# Side-chain edits in an antibody Fv modelled against an archaeal peroxiredoxin

The binder covered a largely helical surface of an archaeal peroxiredoxin, where nonpolar side chains lay beside acidic ones and short loops. All structures and effects described here are computational predictions, and none was tested experimentally.

Target sequence: MMTMETTRSEVRKKNKLVLVVSKGTLDGAYPAFILATTAAAQGMDVYMYFTFGGMKLLTKGQLENLSTSKDLGLTTEQLKELVARGGMPTIDQMLKMAAEAGVHINACSPTMKLFGTTKENLVLPEADVVGASTFLEWASDPDAITLFI

Starting Fv: VH: EVQLQESGPSLVKPSQTLSLTCSVTGDSIRGRYWSWIRKFPGNKLEYMGYISSGGSTYYHPSLKSRISITRDTSKNQYYLQLNSVTTEDTATYYCARPPQIYWGQGTSVTVSS VL: DIVLTQSPATLSVTPGDSVSLSCRASQSVWFFLHWYQQKSHESPRLLIKYAEILDSGIPSRFSGSGSGTDFTLSINSVETEDFGMYFCQQLLKYPYTFGGGTKLEIK

Binder residues carry the prefix H: (heavy chain) or L: (light chain), and target residues carry none. Numbering is sequential along each chain. Each mutant was made from and compared with the current lead, initially the starting Fv.

## L:S28G

L:S28, in CDR-L1, only grazed G86 and G87. Once glycine was introduced, the predicted interaction weakened greatly, and no reliable binding pose emerged. Such marginal contacts did not explain the loss, though glycine may have made the loop too flexible.

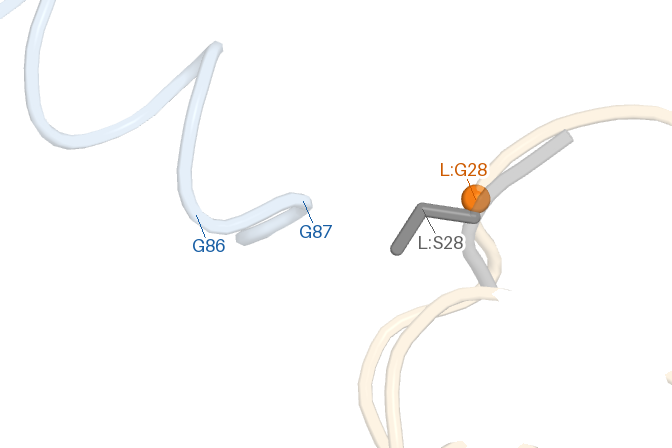
L:S28G near G86 and G87, with the old side chain in gray, the new one in orange and target residues in blue. These views use one predicted model apiece and draw its polar contacts as dashes; some don't hold up in repeat predictions, and the text doesn't count them.

## H:Y33W, H:Y50R and L:F32D

H:Y33 lay against A99 and E100 and hydrogen-bonded to E126, H:Y50 brushed E100, and L:F32 rested on P89, M94 and M97. Together, the edits likely made the Fv a far looser binder. Its placement became uncertain. Losing the H:Y33 hydroxyl or putting a charge against nonpolar residues could each have contributed.

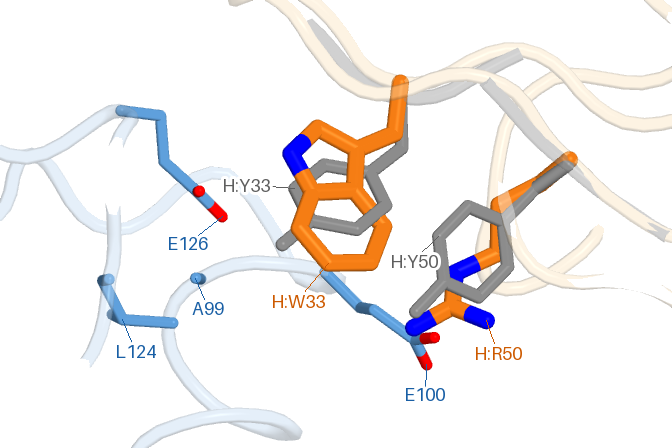
H:Y33W and H:Y50R, overlaid on the lead's pose, with A99, E100, L124 and E126.

## L:F32L

The CDR-L1 ring contacting P89, M94 and M97 was exchanged for leucine. The mutant showed rough parity in predicted affinity and was not retained. Leucine kept P89 and M97 but lost M94, while L:L92 lost M97. A smaller hydrophobic side chain apparently sufficed here.

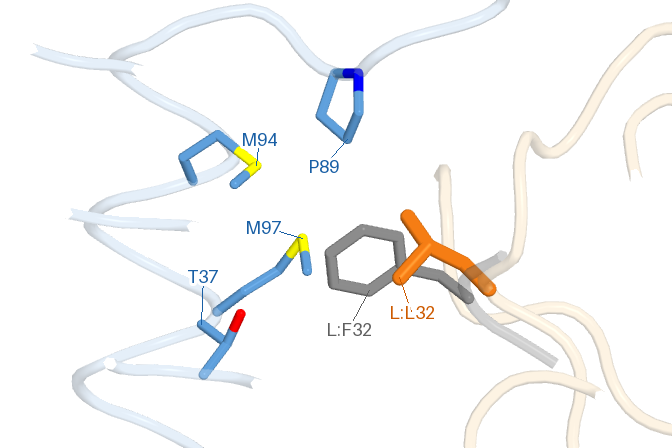
L:F32L with T37, P89, M94 and M97.

## H:P98N

H:P98, in CDR-H3, made only glancing contact with E100. For predicted binding, asparagine was beneficial, and this mutant became the current lead. The new side chain hydrogen-bonded to E100, although L:L92 again lost M97. An amide can donate a hydrogen bond to a carboxylate, which proline cannot, and this probably explained the gain.

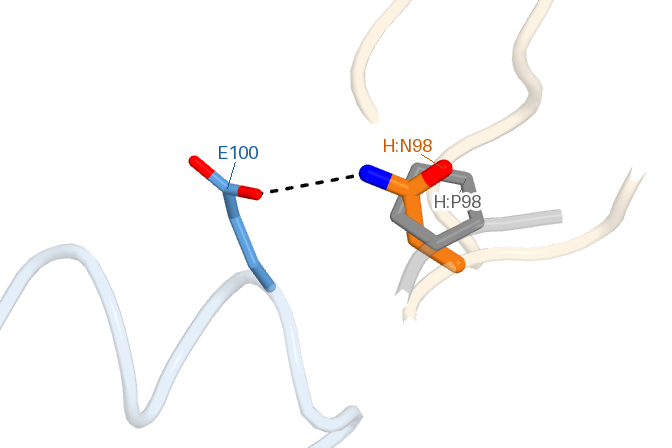
H:P98N beside E100.

## H:G54S, L:F32Y and L:K93N

H:G54 in CDR-H2 and L:K93 in CDR-L3 scarcely reached E126 and Q93, respectively, while L:F32 covered P89, M94 and M97. With these edits, the modelled interaction strengthened, and all three were carried forward. H:S54 settled against P125 and E126, L:N93 hydrogen-bonded to Q93, and L:Y32 kept only M97. The added contacts may have outweighed the lost ones, but no edit could be credited alone.

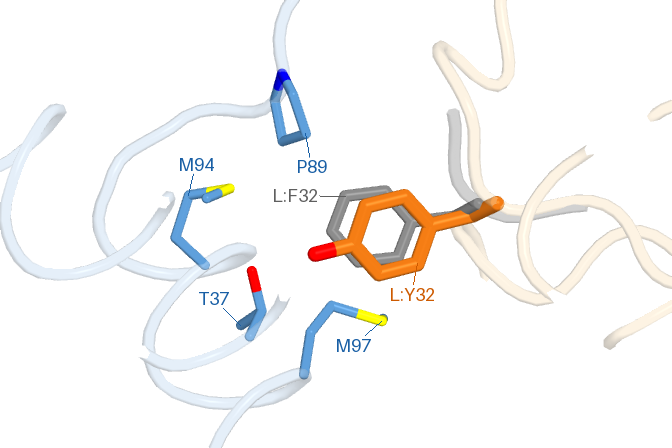
L:F32Y with T37, P89, M94 and M97.

## L:W30I, L:Y32S and L:Y94V

L:W30 spanned I34, G87, M88, P89 and M94, and L:Y32 contacted M97. L:Y94 lay against K96 and hydrogen-bonded to E100. The combination was predicted to make a much looser binder, with no dependable pose. Shrinking these aromatic residues presumably removed both nonpolar cover and a donor to E100, in unknown proportions.

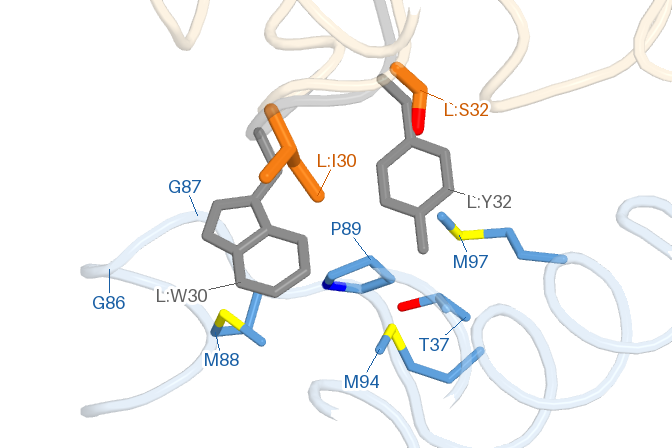
L:W30I and L:Y32S with G87, M88, P89, M94 and M97.

## L:S28K, L:L91G and L:N93Y

In the current lead, L:S28 hydrogen-bonded to the G87 backbone, L:L91 grazed M97, and L:N93 hydrogen-bonded to Q93. After the edits, the binder showed a large loss in predicted affinity. L:K28 bonded to the R85 backbone instead, L:Y93 touched Q93 without a hydrogen bond, and L:G91 stayed marginal. H:N98 gained packing on E100. The loss of the original hydrogen bonds, or a more flexible CDR-L3, may have been responsible.

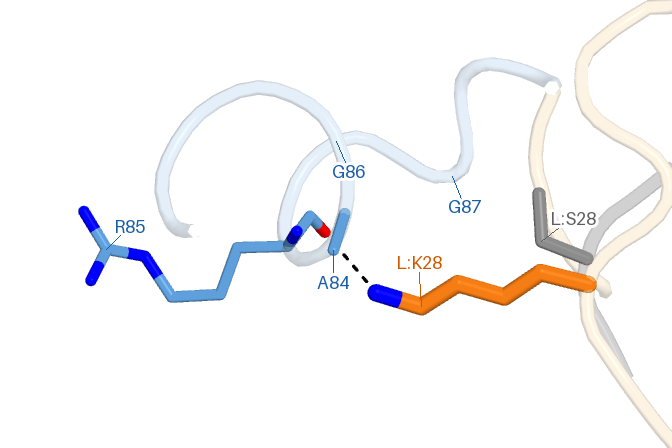
L:S28K with A84, R85, G86 and G87.

## L:S28R

Here the serine bonded to the G87 backbone was replaced on its own. For computed binding, arginine was harmful. It still touched G87 but lost the hydrogen bond. Together with the glycine and lysine mutants, this suggested that a short polar side chain suited this loop.

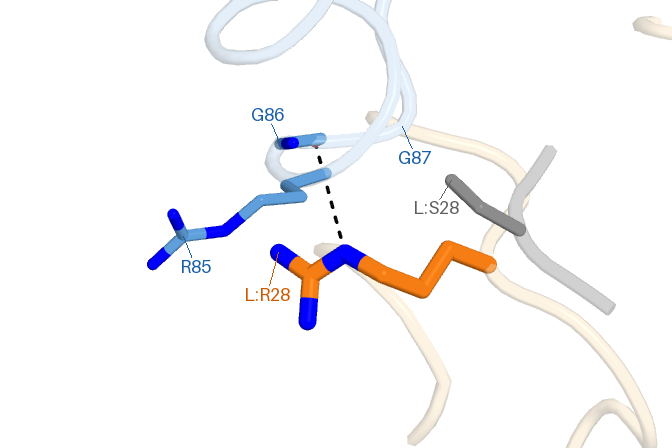
L:S28R with R85, G86 and G87.

## L:Y50L

L:Y50, in CDR-L2, rested on A41. Once leucine was introduced, the predicted interaction weakened. Leucine kept that contact, L:Y32 gained a hydrogen bond to T37, L:K49 packed against A41, and L:I53 reached Q42. These contacts did not explain the decline, although a flat ring may cover this helix better than a branched side chain.

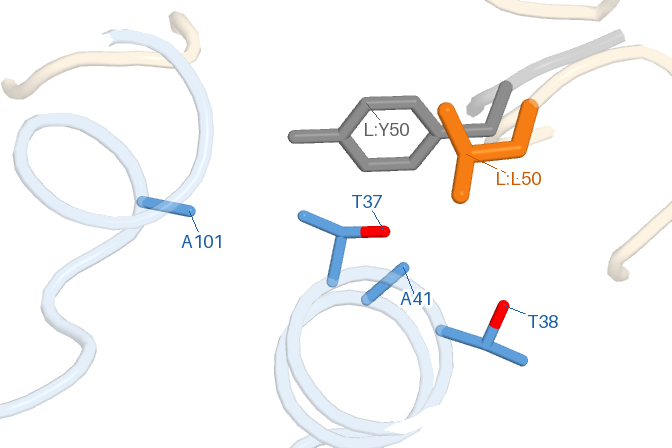
L:Y50L with T37, T38, A41 and A101.

## H:P99Y

H:P99, in CDR-H3, lightly touched E100 and A101. Tyrosine likely made the Fv a looser binder than the current lead. It nevertheless packed against A101, and H:S54 gained a hydrogen bond to E126. Proline's restraint on the loop may have been worth more than these additions.

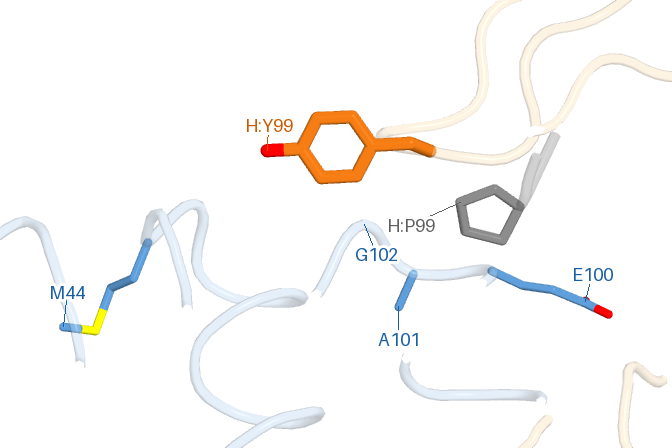
H:P99Y with M44, E100, A101 and G102, the lead overlaid on the mutant's pose.

## H:I101D

H:I101, also in CDR-H3, had no stable contact with the target. After the edit, the binder showed a gain in predicted affinity, and the mutant became the current lead. Aspartate made no stable contact either, but H:R32 now packed against G102, H:N98 against E100 and H:P99 against A101. The effect was probably indirect, perhaps through the way the heavy-chain loops sat.

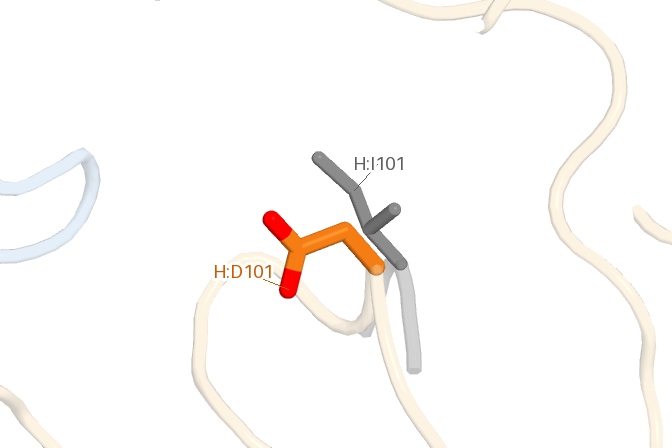
H:I101D, with no target residue near enough to be drawn.

## H:P99R

H:P99 now rested on A101. For predicted binding, arginine was detrimental. It formed a salt bridge with E100 and contacted M97 and A101, and L:L92 regained M97. However, H:N98 lost its hydrogen bond and packing with E100, and H:R32 lost G102. As with tyrosine, a large residue in place of proline may have unsettled the loop.

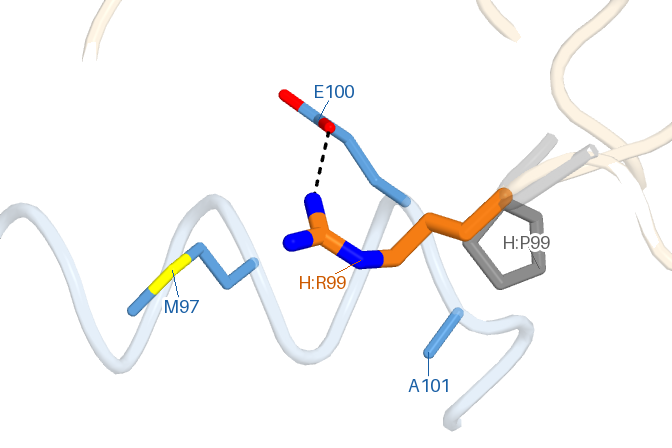
H:P99R with M97, E100 and A101.

## H:Y33L

H:Y33, in CDR-H1, contacted A99, E100 and E126 and hydrogen-bonded to the last. With leucine in its place, the modelled interaction weakened sharply, and no trustworthy pose remained. Leucine offers neither ring nor hydroxyl. The earlier tryptophan mutant, though confounded by other edits, was also consistent with a need for tyrosine.

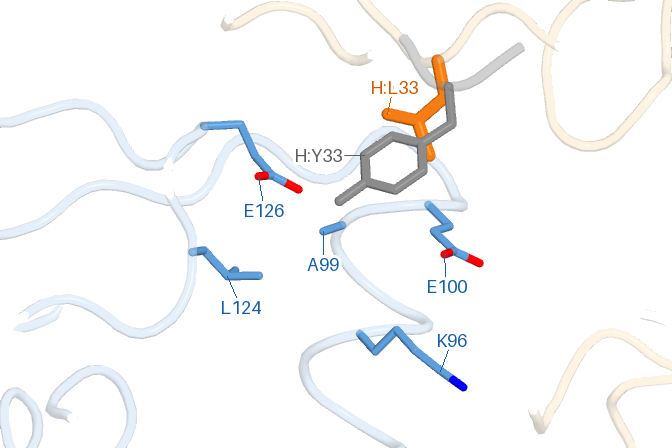
H:Y33L with K96, A99, E100, L124 and E126.

## L:Y50V

In the current lead, L:Y50 covered T37, A41 and M97. Valine was expected to make a looser binder. Of these residues, it touched only A41. L:Y32 bonded to T37 but lost P89, L:I53 reached Q42, and H:N98 and H:P99 lost packing. Like leucine, valine probably lacked the ring's reach.

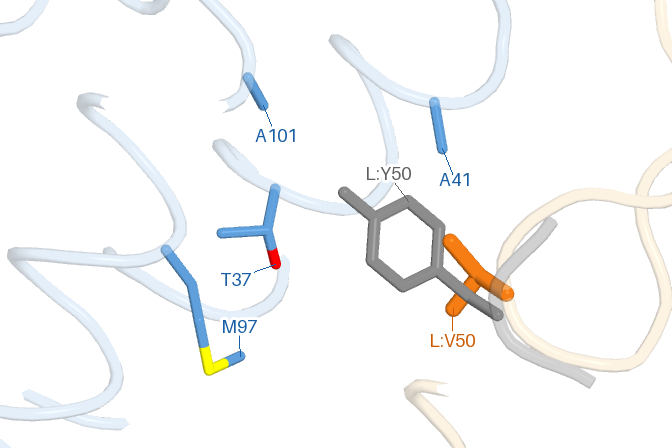
L:Y50V with T37, A41, M97 and A101.

## H:Y50H, L:Y32F and L:Y96G

H:Y50 skimmed K96 and E100, L:Y32 lay on P89 and M97, and L:Y96 packed against and hydrogen-bonded to E100. After these edits, the binder showed a loss in predicted affinity. L:F32 added T37 and M94, H:H50 stayed peripheral, and L:G96 had no lasting contact. L:Y94 gained packing on E100, while H:N98, L:W30 and L:K49 lost some of theirs. Removing the L:Y96 bond to E100 was a plausible cause, but was not isolated.

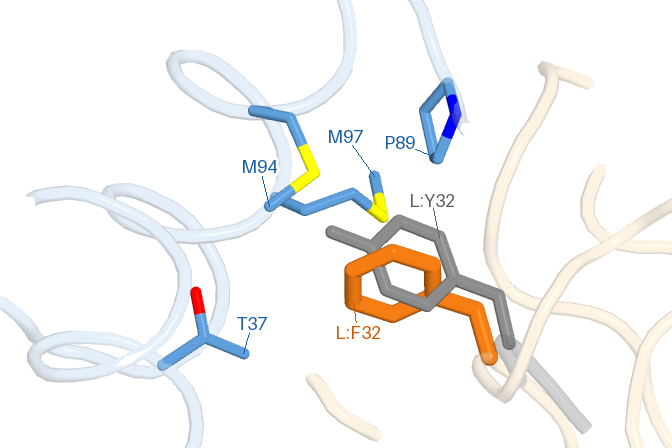
L:Y32F with T37, P89, M94 and M97.

## H:R32Y

H:R32, in CDR-H1, lay against G102. For computed binding, tyrosine was unfavorable. It kept the G102 contact, but L:K49 lost packing on A41, L:Y50 lost T37, and L:L92 lost a backbone hydrogen bond to Q93. These distant changes suggested a shift of the whole Fv, which the local contact did not explain.

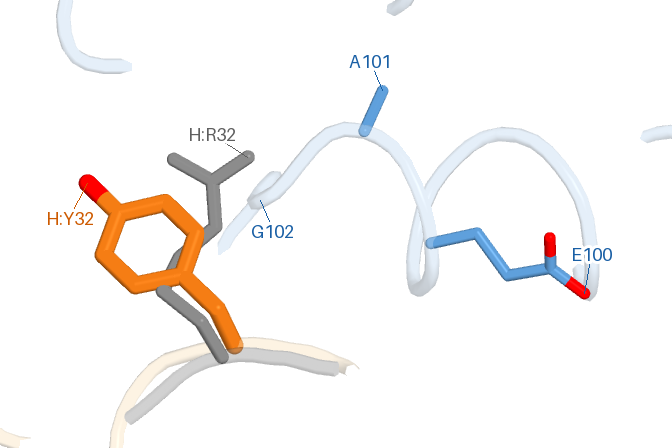
H:R32Y with E100, A101 and G102.

## The final design and the target's preferences

The best design carried H:G54S, H:P98N, H:I101D, L:F32Y and L:K93N. Its interface was modelled with confidence, and it was predicted to bind far better than the starting Fv.

Final Fv: VH: EVQLQESGPSLVKPSQTLSLTCSVTGDSIRGRYWSWIRKFPGNKLEYMGYISSSGSTYYHPSLKSRISITRDTSKNQYYLQLNSVTTEDTATYYCARNPQDYWGQGTSVTVSS VL: DIVLTQSPATLSVTPGDSVSLSCRASQSVWFYLHWYQQKSHESPRLLIKYAEILDSGIPSRFSGSGSGTDFTLSINSVETEDFGMYFCQQLLNYPYTFGGGTKLEIK

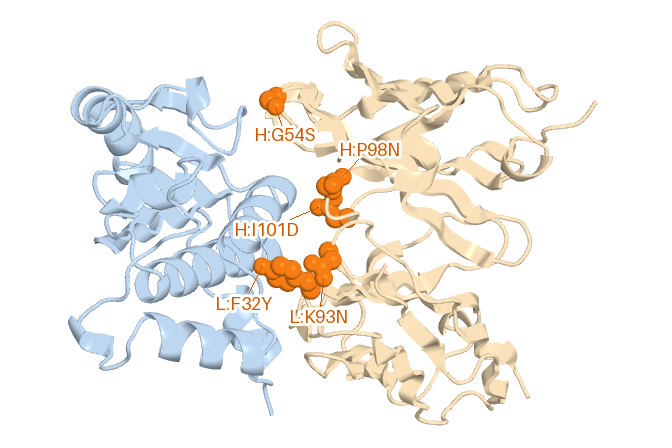
The final complex, with the target in pale blue, the binder in pale orange and side chains differing from the start as orange spheres.

The predictions favored neutral hydrogen-bond donors around the target's glutamates: H:N98, L:Y94 and L:Y96 at E100, and H:Y33 at E126. The nonpolar surface from I34 and A41 to P89 and M97 was covered by L:W30, L:Y50 and L:Y32. Tyrosine was preferred at L:50, whereas leucine could stand in for phenylalanine at L:32.

At the edges, the models favored small polar residues, namely L:S28 at the G87 backbone and, as part of a joint change, H:S54 at P125 and L:N93 at Q93. They also favored keeping H:R32 and H:P99, and placing aspartate at H:101 despite its lack of direct contact.

The predictions argued against aliphatic replacements for H:Y33 or L:Y50, shrinking several interface aromatics at once, glycine or long basic residues at L:28, and bulky residues at H:99, even one that formed a salt bridge with E100.